Design review of a minibinder against a bacterial GIY-YIG domain-containing protein

The binder covers a stretch of beta strand and the neighbouring helices and loops on a bacterial GIY-YIG domain-containing protein. This surface mixes aromatic and aliphatic side chains with several acidic ones, and the 75-residue binder meets it mainly with its first and third helices.

Target sequence: MTRDAYVYLMADTHNTVLYIGVTNDLLRRVAEHKLGLQRGFTQRYRCTKLVYFEAGDSITAAIEREKQWKTWRRSWKDDLVASINPTWQDLAPGIGLTTAVLASAGRSRRSPG

Starting binder sequence: EFISSEKDKRWFLKTAEVYEKYVEKIAATGKDKELVEEFYKFKDKLYSALKSGGSITKKEQREFNRLANQLLASQ

Here is the predicted structure of the unmutated complex.
Amino acid sequence: MTRDAYVYLMADTHNTVLYIGVTNDLLRRVAEHKLGLQRGFTQRYRCTKLVYFEAGDSITAAIEREKQWKTWRRSWKDDLVASINPTWQDLAPGIGLTTAVLASAGRSRRSPG
Amino acid sequence: EFISSEKDKRWFLKTAEVYEKYVEKIAATGKDKELVEEFYKFKDKLYSALKSGGSITKKEQREFNRLANQLLASQ
Repeated sequence: MTRDAYVYLMADTHNTVLYIGVTNDLLRRVAEHKLGLQRGFTQRYRCTKLVYFEAGDSITAAIEREKQWKTWRRSWKDDLVASINPTWQDLAPGIGLTTAVLASAGRSRRSPG
Repeated sequence: EFISSEKDKRWFLKTAEVYEKYVEKIAATGKDKELVEEFYKFKDKLYSALKSGGSITKKEQREFNRLANQLLASQ
């Protein structure tokens, strides 16, 4: 069974801080970042803007790509983002994470037991 | 510079497939028709090159991804 796996970059509003993540459900994971459900680094630095992602056919491949990005200079990651998203815009609406979908994701997290 | 390893080709193709799925949803809205058309023209060119046993350059890979991200960002 192949599932899409994603390696992605989140940025704060000013593109000062980058967070590297891996997931098999990009929409849900980005929603969690935006809702502040990922306590710690991304919540503290408010990395809520999805600025880049790639996909592979296995989570293992995505983890390998993540490890590669973690060894890169910041300027190399900046170049990667800029090469395809030169205005550093939030890609979340384009993958279907609208305001309405984000509101629904918040309610679904509160699912009754 | 060409994308030469089979691992890198597979990674690129999977990323391209995922971006195309999102672009397809955008295309269904009827918005950004010119940019959507440009994206599909470029995709068809790259796909044909790869199917004929050829390679694509890293610059071509970046341009394909840029067109997709331009569409995603415009939403």

Every structure and effect described here rests on a computed assessment of the interface, not on measurement. Each variant is built on and compared with the incumbent, the best design up to that point.

The first mutation, Y22R, replaces a tyrosine on the binder's first helix that rests against the target's Phe53 and Ile95. Predicted affinity is severely compromised, and the starting design stays. The variant cannot be placed reliably on the target, so there are no new contacts to read, but a charged side chain is probably a poor partner for these two hydrophobic residues.

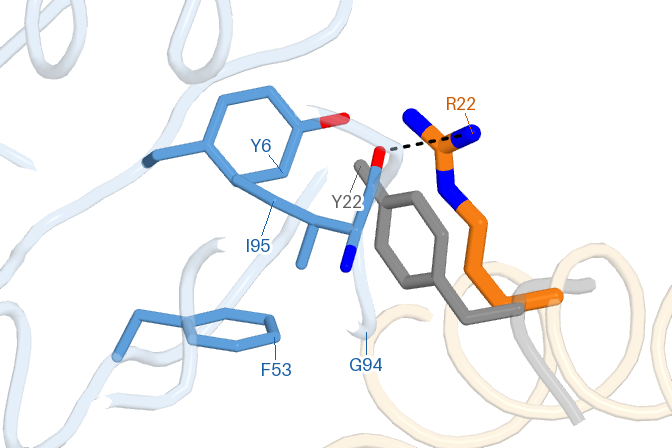
Y22R near target Tyr6, Phe53 and Ile95, with the old side chain in gray, the new one in orange and target residues in blue. Each close-up shows one of several predicted models, with close polar atoms joined by dashes; only those that persist from model to model count as bonds in the text.

Y22W puts a larger aromatic ring in place of the same tyrosine, beside target Phe53 and Ile95. Judged against the incumbent, this variant's modelled hold is far looser, and it is dropped. Again no dependable binding arrangement emerges. Aromatic character alone seems insufficient, and the indole may be too bulky for the space.

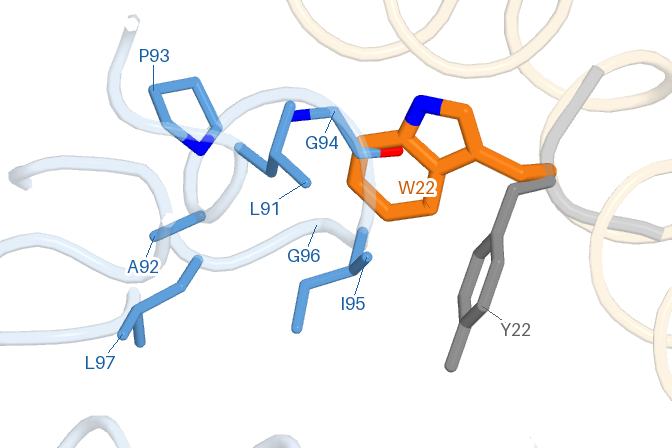
Y22W laid onto the earlier design's pose, with target residues Leu91 through Leu97.

R62I and N69Y come together on the third helix, where Arg62 only grazes target Ser83 and Ile84, and Asn69 lies against target Ile84 and Leu91. With both introduced, binding is predicted to improve, and the variant becomes the incumbent. Ile62 settles against target Ser83, while Tyr69 contacts target Tyr52, Ile84, Asn85 and Leu91. Tyr69 also hydrogen-bonds to the backbone of target Phe53, as binder Tyr19 loses its own bond to that backbone. Better cover of nonpolar surface is a plausible reason, though this variant cannot apportion the credit.

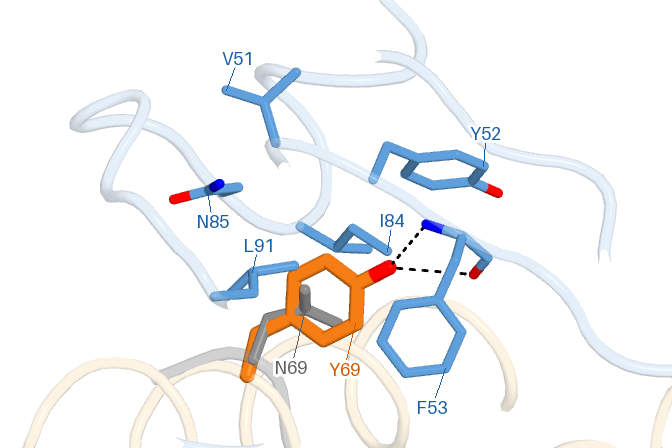
N69Y among target Tyr52, Phe53, Ile84, Asn85 and Leu91.

W11F and A73Q alter both contact helices. Binder Trp11 spreads over target Val7, Glu54, Ala55, Gly56, Ala61 and Ala62, and binder Ala73 touches target Gln89. With the pair in place, the binder is computed to underperform the incumbent, so neither is kept. Phe11 reaches the target's Arg65 but loses its Val7 and Ala62, while Gln73 still meets target Gln89. Binder Asp8 gains a salt bridge to target Arg65, but binder Arg66 and Tyr69 lose some packing. The smaller ring, the longer side chain at 73, or both could be responsible.

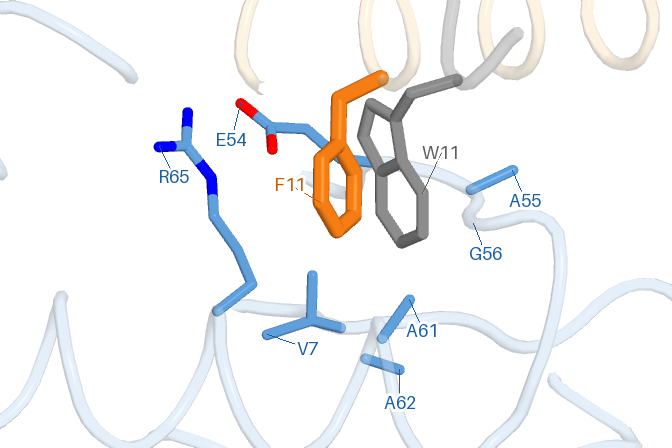
W11F with target Val7, Glu54, Ala55, Gly56, Ala61, Ala62 and Arg65.

Y69N restores the original asparagine, removing the ring that touches target Tyr52, Ile84, Asn85 and Leu91. Predicted engagement of the target persists essentially unchanged, and the incumbent keeps Tyr69. Asn69 contacts only target Ile84 and Leu91, but binder Tyr19 recovers its bond to the target's Phe53 backbone, which may compensate. Since this variant differs from the start only by R62I, the isoleucine probably supplies most of the earlier gain, despite the tyrosine's broader contacts.

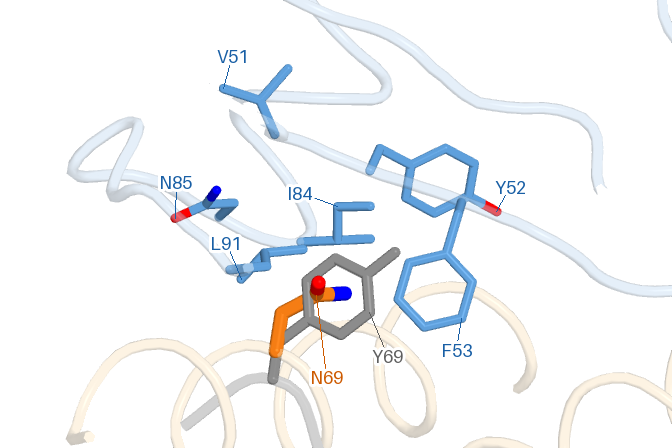
Y69N beside target Tyr52, Phe53, Ile84, Asn85 and Leu91.

R66Y replaces an arginine that lies along target Ser83 and Ile84 and hydrogen-bonds to the Ser83 backbone. Computed affinity is compromised, and Arg66 stays. The tyrosine touches target Ile84 and Pro86 but gives up Ser83. A flexible hydrogen-bond donor likely suits this exposed backbone better than a rigid ring does.

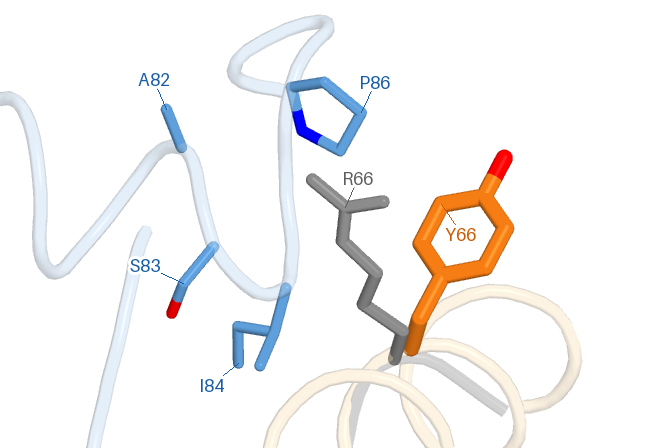
R66Y with target Ala82, Ser83, Ile84 and Pro86.

Y69G and L72E change the tyrosine spanning target Tyr52, Ile84 and Leu91 and a leucine seated on target Phe53 and Gly94. Against the incumbent, the predicted hold is looser, and the pair is set aside. The binder docks differently, with Gly69 just brushing target Pro93 and Glu72 touching target Thr98 and hydrogen-bonding to Thr99. A carboxylate may be unwelcome in the leucine's nonpolar seat, and glycine may destabilize the helix, but the two effects are not separated.

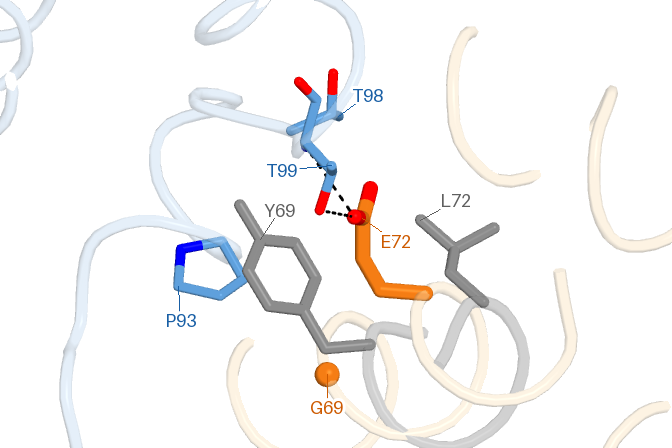
L72E and Y69G, with the old binder laid onto the new pose, near target Pro93, Thr98 and Thr99.

N65R lengthens a third-helix residue whose only partner is target Ile84. If it is introduced, binding is expected to improve, and this variant takes over as incumbent. The binder's new Arg65 keeps that contact and adds a hydrogen bond to target Tyr52 and a salt bridge to target Glu54. Its reach appears to help, letting it lie against the isoleucine while delivering a charged tip to polar groups on the strand.

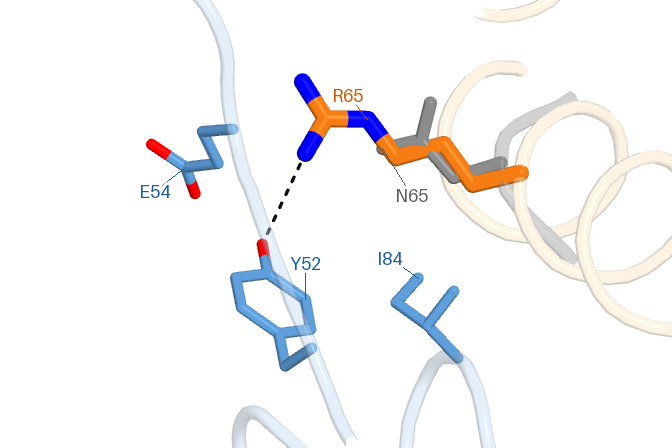
N65R with target Tyr52, Glu54 and Ile84.

Y22F removes just the hydroxyl from the binder ring that sits on target Phe53 and Ile95. With it in place, the binder is predicted to match the incumbent, which keeps Tyr22. Phe22 holds both contacts. Taken with the arginine and tryptophan results, this suggests that the site needs a ring of this size and has little use for the hydroxyl.

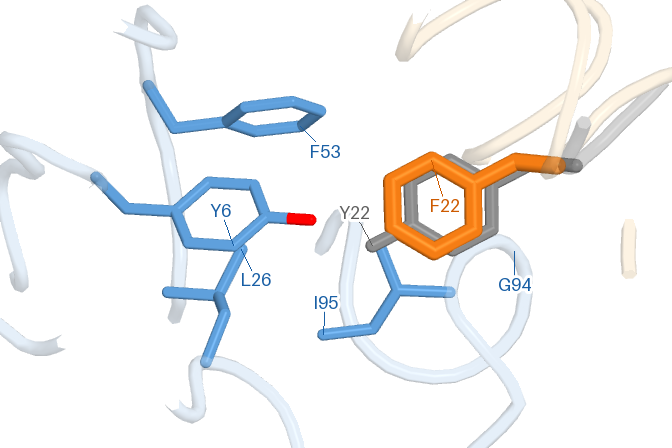
Y22F among target Tyr6, Leu26, Phe53, Gly94 and Ile95.

I62R and A73K put positive charges where Ile62 now leans on target Ile84 and Ala73 on target Gln89. Modelled engagement wanes sharply, and neither is carried forward. Arg62 scarcely reaches target Ser83 and Ile84, Lys73 retains target Gln89, and binder Arg66 loses its packing and hydrogen bond at target Ser83. This fits the apparent value of Ile62, although the lysine may share the blame.

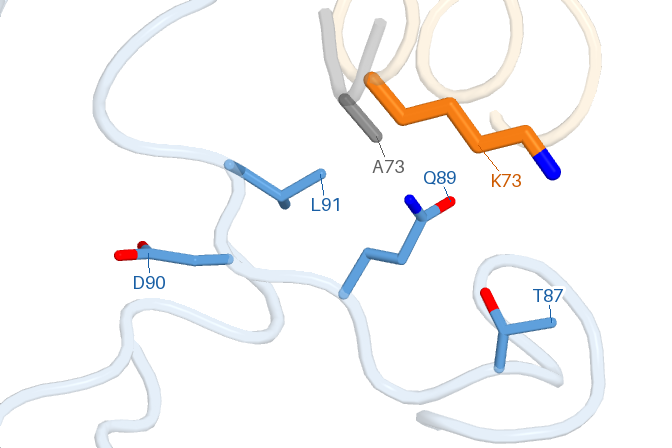
A73K beside target Thr87, Gln89, Asp90 and Leu91.

T15Q changes a first-helix threonine that hydrogen-bonds to the backbone of target Ala55. Predicted affinity is greatly improved, making this the new incumbent. Gln15 keeps that bond and also lies against target Glu54 and Ala55, while binder Trp11 loses contact with target Ala55, Gly56 and Ala61. The longer side chain may meet the strand more comfortably, and glutamine generally favors a helix more than threonine does. The contacts alone do not explain so large a gain.

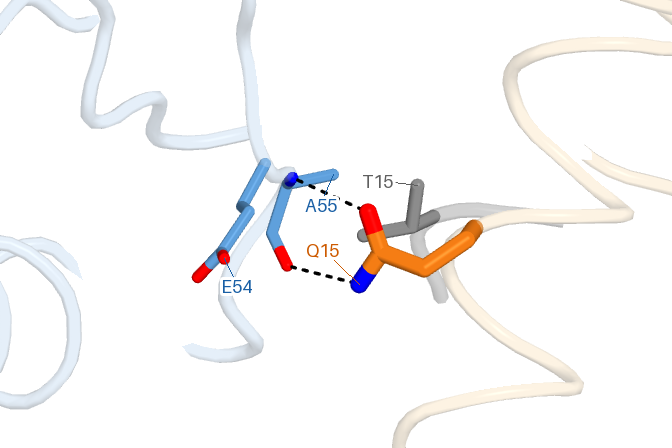
T15Q with target Glu54 and Ala55.

R65K and Y69G alter two binder residues that both touch target Tyr52 and Ile84, with Arg65 hydrogen-bonded to that tyrosine and Tyr69 to the target's Phe53 backbone. Compared with the incumbent, the computed hold is much looser, and the variant is discarded. Lys65 and Gly69 make only glancing contacts, and binder Ile62 and Arg66 lose packing too, although Trp11 regains some on the target strand. The third helix seems to lose its seating, perhaps through glycine's flexibility or because two neighbouring supports go at once.

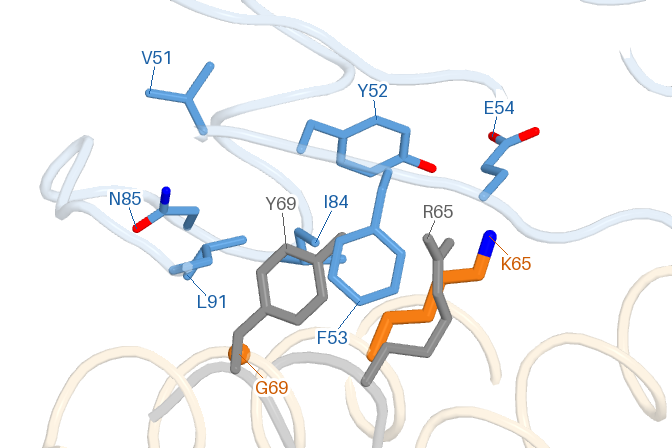
Y69G and R65K with target Tyr52, Phe53, Glu54, Ile84 and Leu91.

V18L and R65A enlarge a valine resting on target Tyr6 and Ala55 and shorten the arginine bonded to target Tyr52. With both introduced, binding is predicted to stay about the same, and the incumbent stands. Leu18 adds target Phe53, while Ala65 keeps only target Ile84. Binder Lys14 loses its salt bridge to target Asp4, and binder Ile62 its contact with target Ile84. Either both mutations are mild or a gain from one offsets a loss from the other.

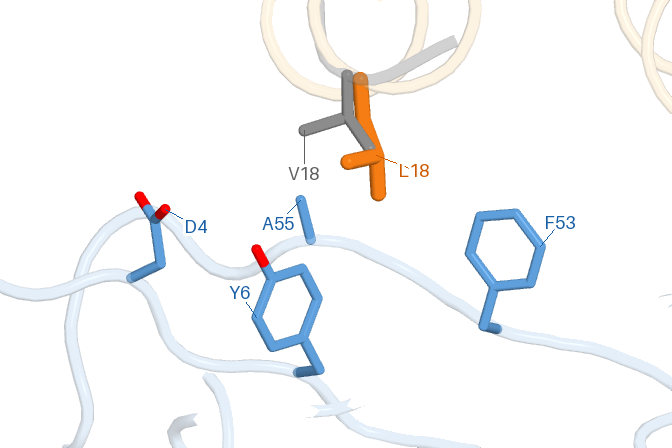
V18L among target Asp4, Tyr6, Phe53 and Ala55.

Q15Y and Y69E replace two binder side chains that hydrogen-bond to the target strand's backbone, at Ala55 and Phe53 respectively. Carrying both, the binder is expected to underperform the incumbent by a wide margin, and they are not kept. No trustworthy model of the complex results. A ring at 15 may crowd the strand, and a carboxylate at 69 may sit badly near target Ile84 and Leu91, but neither cause is isolated.

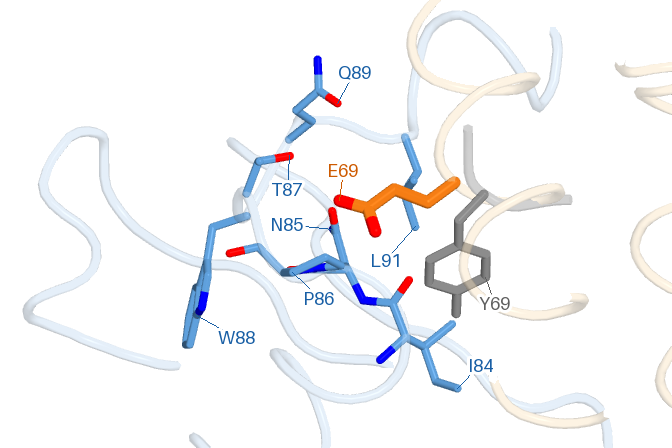
Y69E laid onto the earlier design's pose, with target Ile84 through Gln89 and Leu91.

A73S adds a hydroxyl to the alanine that touches target Gln89. Engagement is computed to continue much as before, and Ala73 remains. Serine makes the same contact, so a small polar residue appears acceptable at this end of the helix.

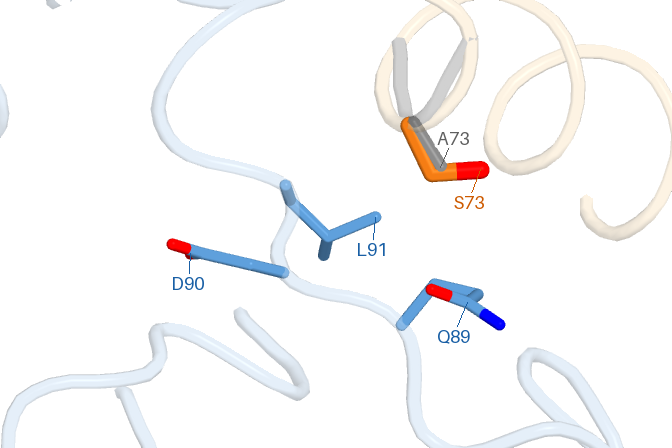
A73S beside target Gln89, Asp90 and Leu91.

Y22F and Y69S trim two binder tyrosines, the first on target Phe53 and Ile95, the second on target Tyr52, Phe53, Ile84, Asn85 and Leu91. Predicted affinity is essentially unaltered, and the incumbent keeps both tyrosines. Phe22 preserves its contacts, while Ser69 trades the ring's broad packing for a hydrogen bond to the backbone of target Ile84. As with asparagine, a small neutral polar residue seems able to serve at 69, so loss of the ring alone is unlikely to explain the glycine-containing variants.

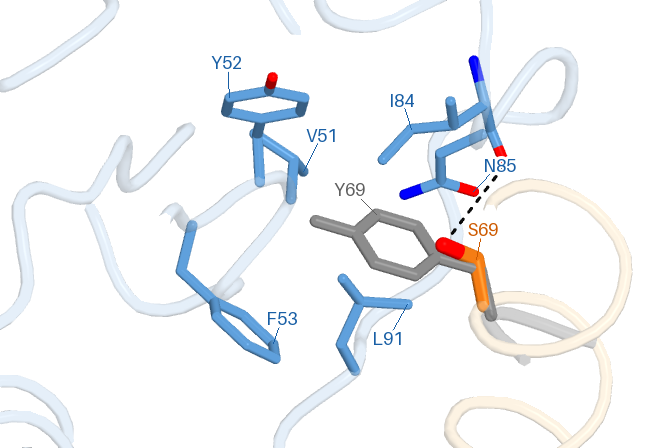
Y69S with target Tyr52, Phe53, Ile84, Asn85 and Leu91.

K14R and L72K change a lysine salt-bridged to target Asp4 and a leucine nestled among target Phe53, Leu91 and Gly94. Set against the incumbent, the modelled hold is far looser, and the pair is rejected. The binder's placement is too uncertain to yield contacts. Because K14R preserves charge, lysine in the leucine's hydrophobic site is the likelier cause, though neither mutation is tested alone.

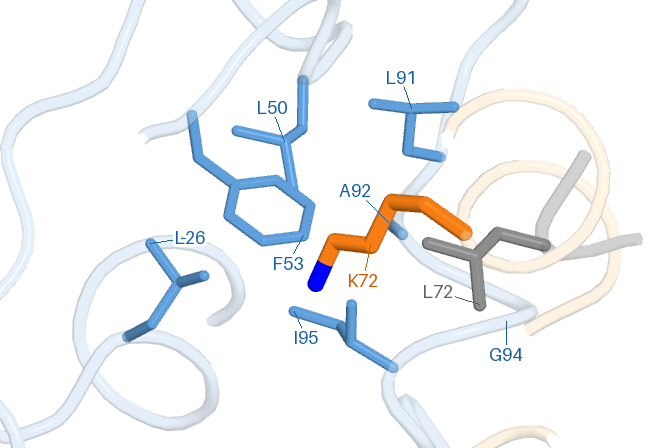
L72K laid onto the earlier design's pose, near target Phe53, Leu91, Gly94 and Ile95.

The best design overall carries T15Q, R62I, N65R and N69Y. It is predicted to bind far better than the start, and its interface is modelled with confidence.

Final binder sequence: EFISSEKDKRWFLKQAEVYEKYVEKIAATGKDKELVEEFYKFKDKLYSALKSGGSITKKEQIEFRRLAYQLLASQ

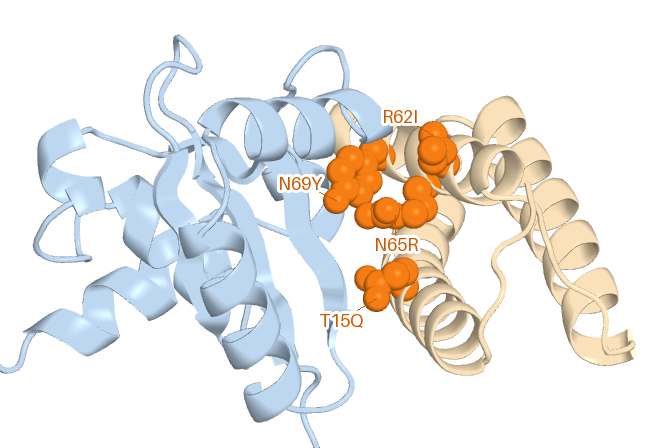
The whole final complex, with the target in pale blue, the binder in pale orange and the side chains that differ from the start as orange spheres.

The predictions favor a binder that covers the target's hydrophobic patch around Phe53, Leu91 and Ile95 with closely fitting side chains: tyrosine or phenylalanine at binder position 22 and leucine at 72. Along the target strand they favor glutamine at binder position 15, the largest single gain, bonded to the Ala55 backbone. Around target Ser83 and Ile84 they favor the binder's Ile62, Arg65 and Arg66, although alanine at 65 is tolerated alongside Leu18. Binder position 69 accepts tyrosine, asparagine or serine, and 73 accepts alanine or serine. Binder Tyr19 on target Phe53, and Lys14 and Lys21 paired with target Asp4, round out the modelled interface but are not tested individually.

The predictions argue directly against arginine or tryptophan at binder position 22 and tyrosine at 66. With less certainty, because the evidence comes from paired mutations, they also discourage a charge at 72, glycine or glutamate at 69, tyrosine at 15, phenylalanine at 11, lysine at 65 and long side chains at 73.